An arginine in a loop near the target's C-terminus was the most distinctive residue of this site, with the binder's N-terminal stretch gathered around it. The target was a RES domain-containing protein from Sphingomonadales, possibly just one domain of it, and the binder was a 65-residue minibinder.

Target sequence: MNFTGRAYRAHDPRWSFDPISGQGAVISGGRFNIRGQAALYLSLEPITALAECTQGFAHRMLPLTLCEYDIDCADVADLTDADTRQALGIAEKDMACPWLVFQRSGKIAPSQKLAQHLVSKGFNGALVPSYVPAIHPGATNLVLWNWSDTHPYKVNVYDPEGRLPSGSRVPQ

Starting binder: MKKPLYKLIVNLPDRVVIVYINFPEELQEETFLRYARLKSGDPEGYLERDGDIFTFVPSGAFRRR

Predicted starting complex, target first:
Amino acid sequence: MNFTGRAYRAHDPRWSFDPISGQGAVISGGRFNIRGQAALYLSLEPITALAECTQGFAHRMLPLTLCEYDIDCADVADLTDADTRQALGIAEKDMACPWLVFQRSGKIAPSQKLAQHLVSKGFNGALVPSYVPAIHPGATNLVLWNWSDTHPYKVNVYDPEGRLPSGSRVPQ
Amino acid sequence: MKKPLYKLIVNLPDRVVIVYINFPEELQEETFLRYARLKSGDPEGYLERDGDIFTFVPSGAFRRR
Repeated sequence: MNFTGRAYRAHDPRWSFDPISGQGAVISGGRFNIRGQAALYLSLEPITALAECTQGFAHRMLPLTLCEYDIDCADVADLTDADTRQALGIAEKDMACPWLVFQRSGKIAPSQKLAQHLVSKGFNGALVPSYVPAIHPGATNLVLWNWSDTHPYKVNVYDPEGRLPSGSRVPQ
Repeated sequence: MKKPLYKLIVNLPDRVVIVYINFPEELQEETFLRYARLKSGDPEGYLERDGDIFTFVPSGAFRRR
């Protein structure tokens, strides 16, 4: 599917000049990316984005900068939809797996394997459930494996008052 | 000269929680309040605003310790 909408991401304020950077995920790995693989994790609600950053070791990310983004991305898999999961052969347990345990043991987690498979099939991203227990049921994240400031997987920070540090960000 | 980001400050007994935000929409203020109440454990605290800075004020039952 094509995903068009707004999404939210909190990040280390020292990186506010590049609010679409995937470098944190490259370094640490994530549920849907191995270390060394670029990924951008966003949430469909601002509170979800903040909650995601405060789980686990997230106290290391204080202070945080929360940004709103305009998203227009082709070829996004909706893994919150059961029919889509069935068509792609994806089990809920593989998405919900203890990915960090797998990674710490030197293994690729089931959630990371399914992400590699989706990328090989030409998906630029996926809608996935949030697994943070402190937020409401149905909270949804967007993970992107391809993104840029141009088509076909456009991500632009919404900064109408120009408050983010200078770089290449211009408010609409 | 750029305006500074909107800023949430939550003073906790052992640390200060800071969140920056780039616009003052009503949803963002609600988000600040929800987050501050969650982090402090004080469901009745409120926000004070001074320009672009929001500070969480604990309720009387959650005074600084």

That arginine was R163. Nearby, the binder's second strand paired with the target strand running through L64 and L66, while its first helix lay against target P46, I47 and L50. Every structure and binding effect here was computed, so take them as plausible guesses rather than measurements. Each mutant was compared with the template, meaning the best design up to that point.

The first substitution, L27V, shortened a leucine in the binder's helix that rested on target P46. The computed verdict was neutral. Valine kept no consistent hold on the target, which suggested that the leucine's contact had been worth little.

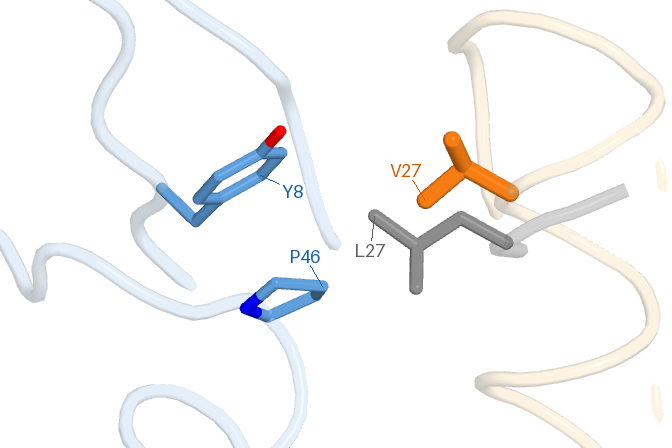
L27V near target Y8 and P46, with the old side chain in gray, the new one in orange and target residues in blue. These views use one predicted model apiece and draw its polar contacts as dashes; the text follows the consensus of the predictions, so the two can differ.

D52T replaced a binder loop aspartate that formed a salt bridge with target R163. It produced essentially unaltered binding in the prediction. Threonine only grazed R163, and binder Y6 lost its hydrogen bond to that arginine too, so neither polar interaction seemed essential.

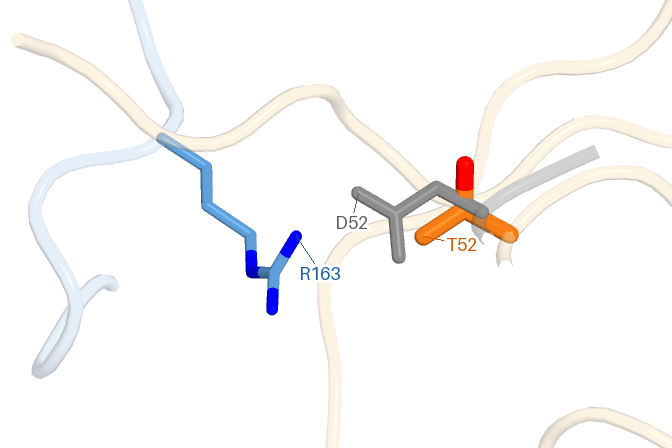
D52T beside target R163.

Y35L removed an aromatic ring from the binder's helix, where it lay against target I47 and L50. The predicted change in binding was negligible. The mutant could not be placed reliably on the target, however, so its contacts offered no explanation, and tyrosine stayed.

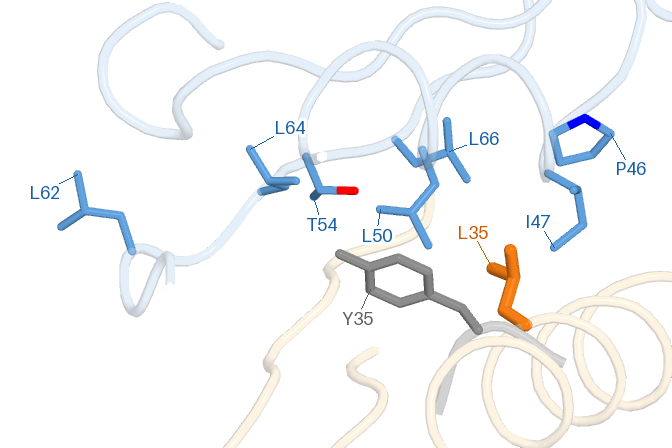
Y35L with surrounding target residues, including I47, L50 and T54.

I21S put a small polar residue in the binder's second strand, where isoleucine had contacted target L66. This mutant was expected to bind more tightly, and it became the template. Serine still touched L66. Trading away hydrophobic surface usually costs something, so my guess was that the smaller side chain let the paired strands settle together more comfortably.

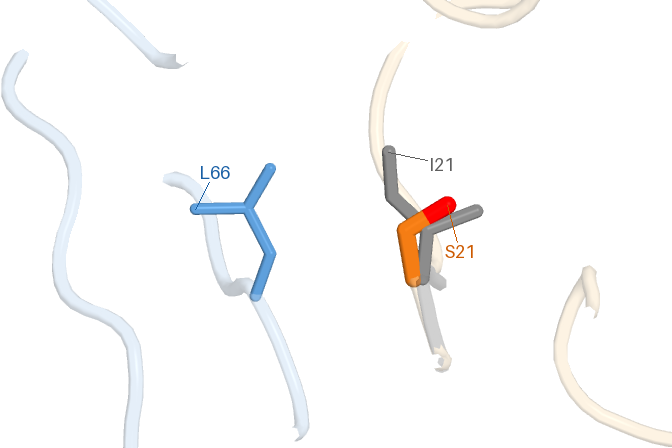
I21S next to target L66.

L5V altered a leucine in the binder's N-terminal loop that leaned on target R163. Predicted binding was severely impaired, and no dependable bound arrangement emerged. Valine is shorter and branches closer to the backbone, so it may have failed to support the loop's shape around the arginine.

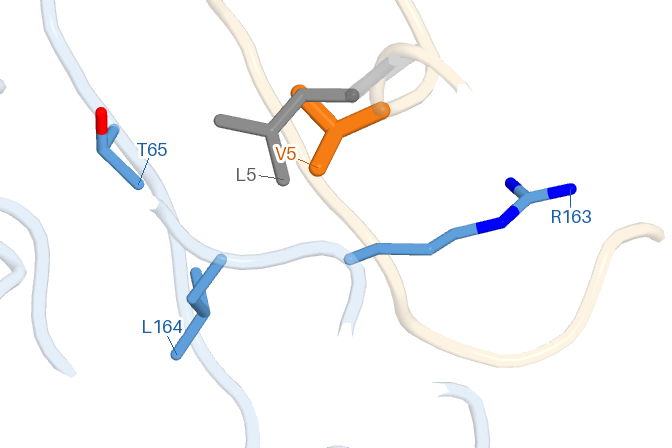
L5V with target T65, R163 and L164.

L38M changed a binder helix residue that only brushed target A134. In the model, it appeared to be neutral. Methionine made a similarly faint contact with target I47, as might be expected of a peripheral position with room for either hydrophobic side chain.

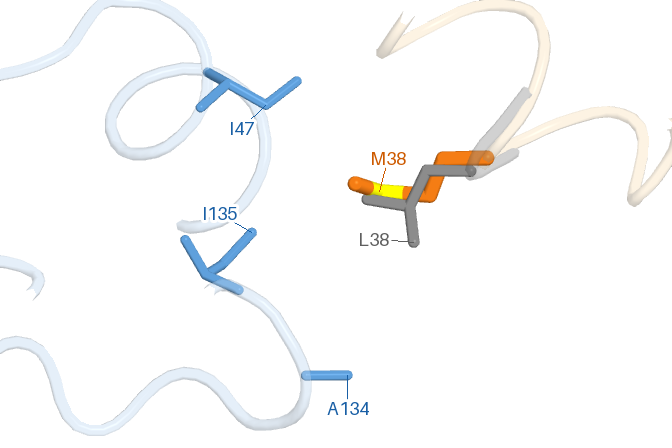
L38M among target I47, A134 and I135.

S21V swapped the template's serine, which sat against target L66, for a small hydrophobic residue. The computed verdict was a loss. Valine still met L66, and binder F23 picked up target Y8, but the hydrogen bonds from binder Y6 to target R163 and from binder N22 to target D159 disappeared. Valine and isoleucine both branch at the beta carbon, and that bulk may have nudged the strand out of its preferred seat.

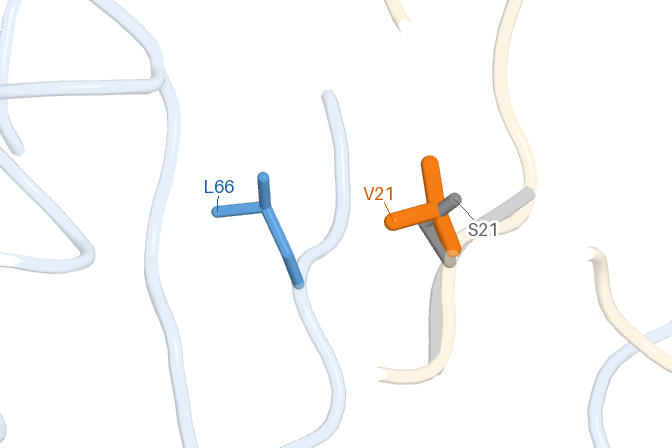
S21V next to target L66.

S21E exchanged the same serine beside target L66 for a longer, charged side chain. The result was far weaker predicted binding, with no trustworthy placement on the target. A carboxylate is costly to shield from water beside a leucine, and its size probably added to the trouble. Serine was kept.

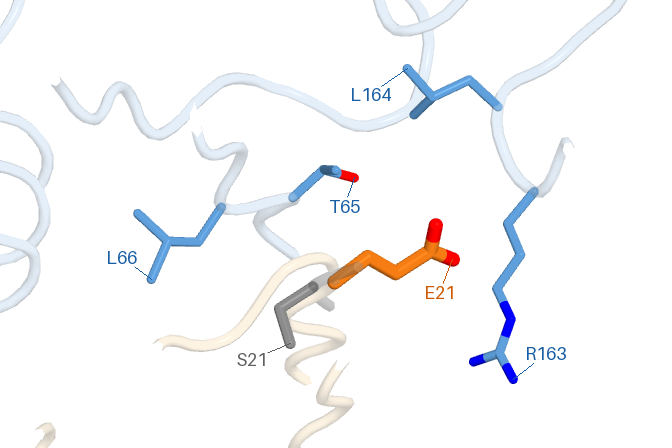
S21E with target T65, L66, R163 and L164.

R15E reversed the charge of a residue in the binder's second strand that lay against target M61. The modelled change in binding was close to none. Glutamate just skimmed target R60 and M61 without forming a salt bridge, so charge seemed to matter little at this end of the strand.

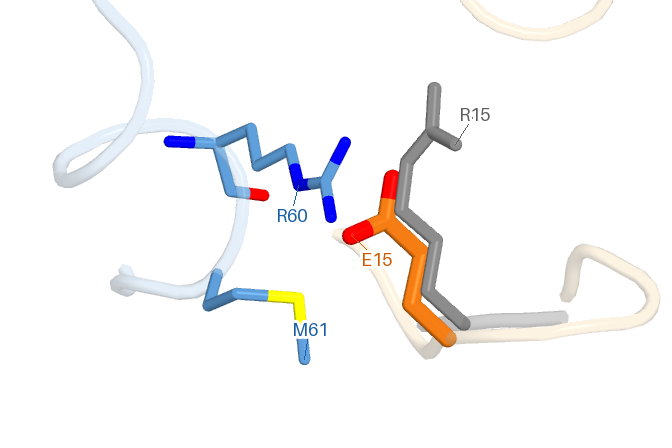
R15E near target R60 and M61.

Y35F took the hydroxyl off the binder tyrosine that covered target I47 and L50. The mutant was expected to bind about as tightly as the template. Phenylalanine kept both contacts and also reached target T54, which suggested that this largely hydrophobic patch had no need of the hydroxyl.

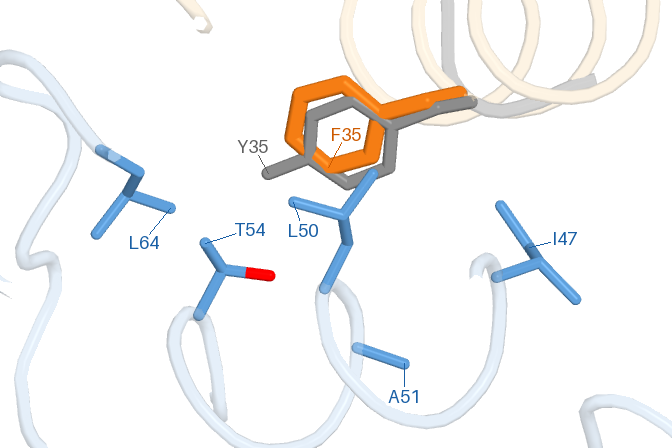
Y35F with target I47, L50, A51, T54 and L64.

D52Y placed a large aromatic residue where the binder's aspartate paired with target R163. Modelled binding was badly impaired, and the bound position became uncertain. Since threonine had given up the same salt bridge harmlessly, albeit on an earlier template, crowding by the ring was a likelier cause than the missing charge.

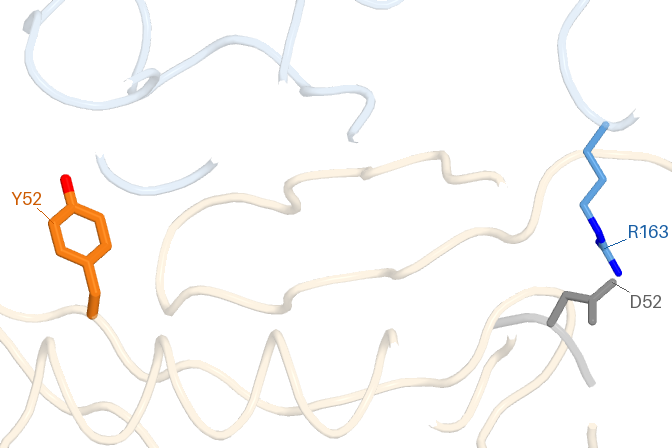
D52Y laid onto the template's pose, beside target R163.

Y6E replaced a tyrosine in the binder's first strand that both lay against and hydrogen-bonded to target R163. It appeared to make no real difference to predicted binding. Glutamate formed a salt bridge with R163, binder N22 gained hydrogen bonds to target L66 and R163, and binder R15 reached target H59. Meanwhile, binder K2 let go of target L164, and binder K3 lost its salt bridge with target E161. The gains and losses plausibly cancelled, and the template stood.

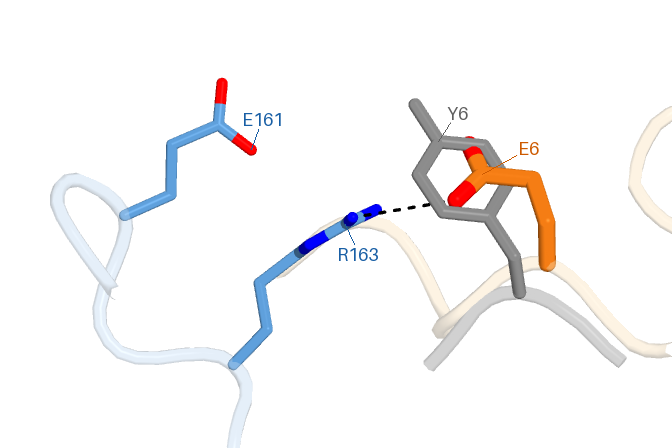
Y6E with target E161 and R163.

F23I changed the binder loop residue just past the second strand, whose ring touched target P46, L66 and E68. The computed verdict was a gain, and the substitution was carried forward. Isoleucine nestled among target Y8, P46, L66 and C67, and binder N22 gained a backbone hydrogen bond with L66. The compact side chain probably fitted better and let the strand pairing extend, although Y6E had gained that same bond without net benefit.

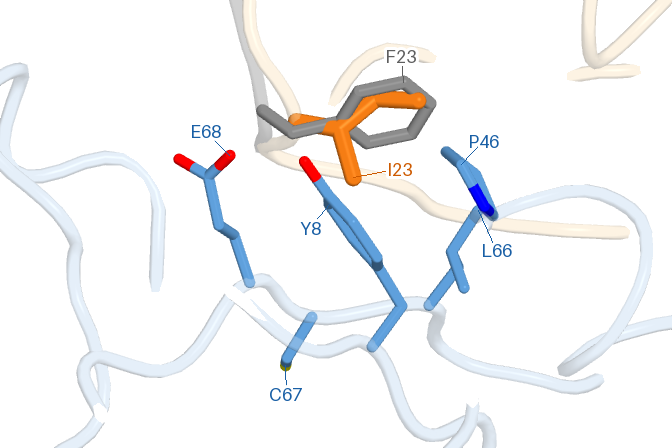
F23I among target Y8, P46, L66, C67 and E68.

K3S removed a binder loop lysine that formed a salt bridge with target E161 while lying against the like-charged R163. It left predicted binding much as it was. Serine still touched R163, but binder K2, Y6 and N22 lost interactions with target P165, R163 and L164, respectively. Relief from repulsion may have offset those losses and the missing salt bridge.

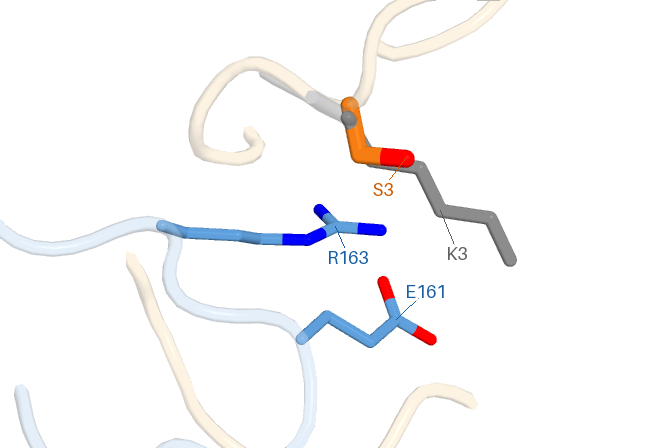
K3S near target E161 and R163.

K2R kept the positive charge on a binder loop residue that contacted target G162, L164 and P165 and hydrogen-bonded to the L164 backbone. The predicted change in binding was an increase, making this the new template. Arginine hydrogen-bonded to the backbone of target R163 and lay along R163, L164 and P165, while binder R15 picked up target M61. The broad guanidinium group suits backbone carbonyls, which may have outweighed the loss of binder Y6's hydrogen bond to R163 and of the contacts that binder L5 and N22 made with L164.

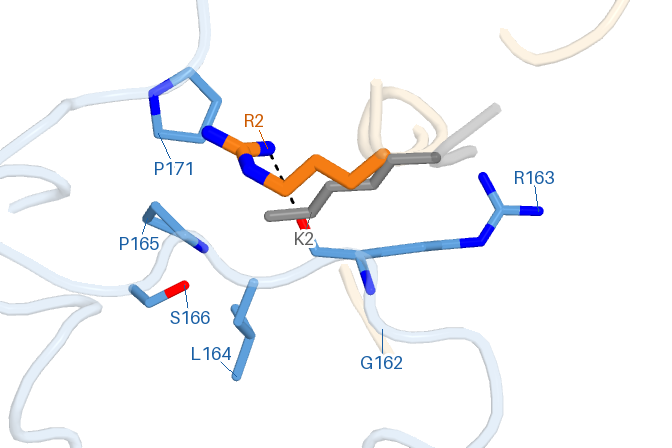
K2R with nearby target residues, including G162, R163, L164 and P165.

K39V replaced a lysine in the binder's helix that rested on target T54. Tighter binding was expected of this mutant, and it took over as the template. Valine itself made no lasting target contact, although binder Y20 gained one with target P13. The contacts did not really explain the result; removing a long, charged chain from the edge of a hydrophobic patch was one possible reason.

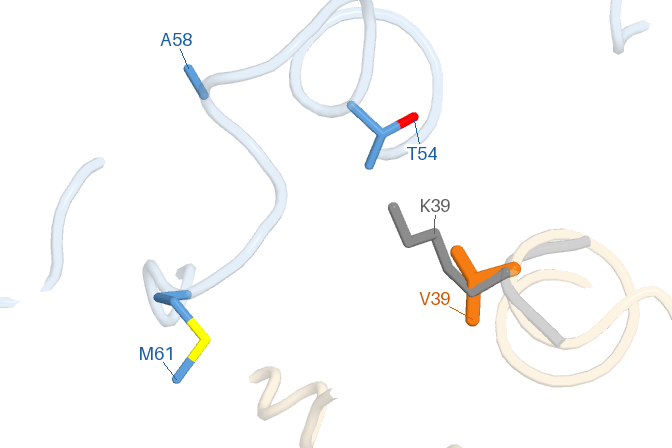
K39V near target T54, A58 and M61.

Y35F was then tried on this newer template, where the binder's tyrosine touched target I47, L50 and T54. Predicted binding was preserved. Phenylalanine held the same contacts, while binder Y20 lost target P13. The hydroxyl again looked dispensable, but with no gain the tyrosine stayed.

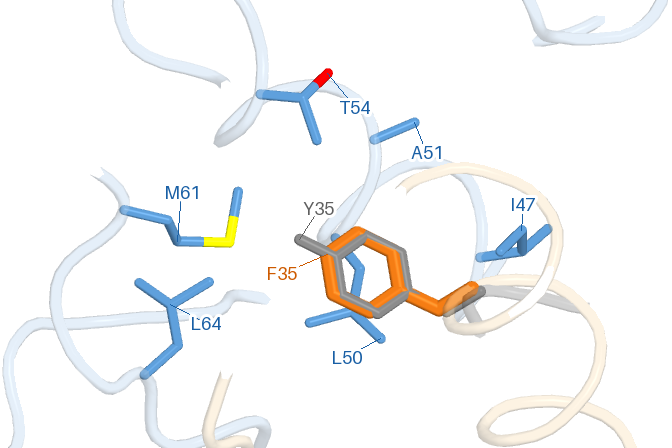
Y35F with target I47, L50, A51, T54, M61 and L64.

I23M put a flexible, unbranched chain in place of the binder isoleucine that contacted target Y8, P46, L66, C67 and E68. In the model, it appeared to compromise binding heavily. Methionine kept Y8, P46 and L66 but lost the others. Binder N22 also lost its backbone bond to L66, and binder P24 came away from target E68 and Y158. New hydrogen bonds from binder Y6 to target R163 and binder S21 to the L66 backbone did not compensate, nor did binder V19 reaching target L50. Isoleucine's shape had presumably been holding this loop in register.

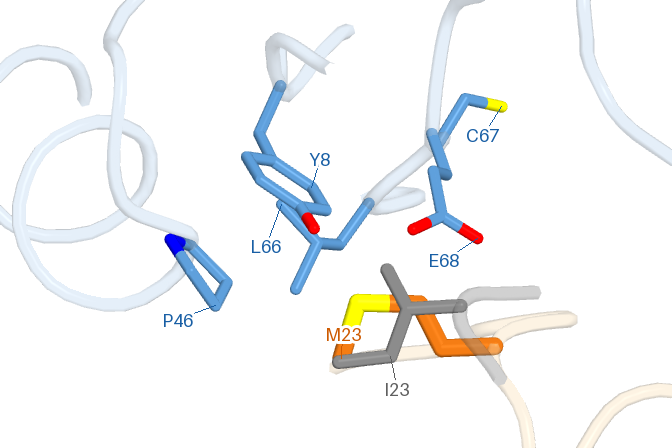
I23M among target Y8, P46, L66, C67 and E68.

The best design overall was K2R+I21S+F23I+K39V. It was predicted to bind far better than the start, and its interface was modelled with confidence.

Final binder: MRKPLYKLIVNLPDRVVIVYSNIPEELQEETFLRYARLVSGDPEGYLERDGDIFTFVPSGAFRRR

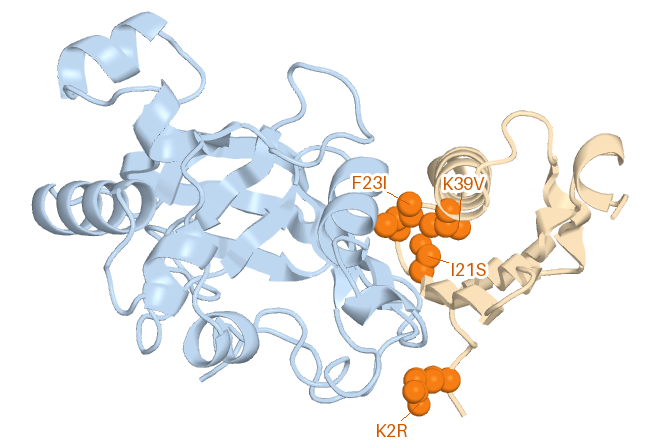
The final complex, with the target in pale blue, the binder in pale orange and the side chains of K2R+I21S+F23I+K39V as orange spheres.

For anyone designing against this target, the predictions favored a binder strand paired with target L64 and L66 through the backbones of I18, Y20 and N22. Position 21 did best with a small serine, less well with valine or isoleucine, and very poorly with glutamate. Position 23 favored a compact, branched hydrophobic residue, with isoleucine ahead of both phenylalanine and methionine.

Around target R163, the predictions favored arginine at binder position 2 and leucine at position 5, whereas individual salt bridges from positions 3, 6 and 52 looked optional. On the binder's helix, either tyrosine or phenylalanine at 35 covered target I47 and L50, and valine was preferred to lysine at 39. Positions 15, 27 and 38 tolerated the substitutions tried. The changes that the predictions argued against most strongly were valine at 5, glutamate at 21, methionine at 23 and a bulky tyrosine at 52.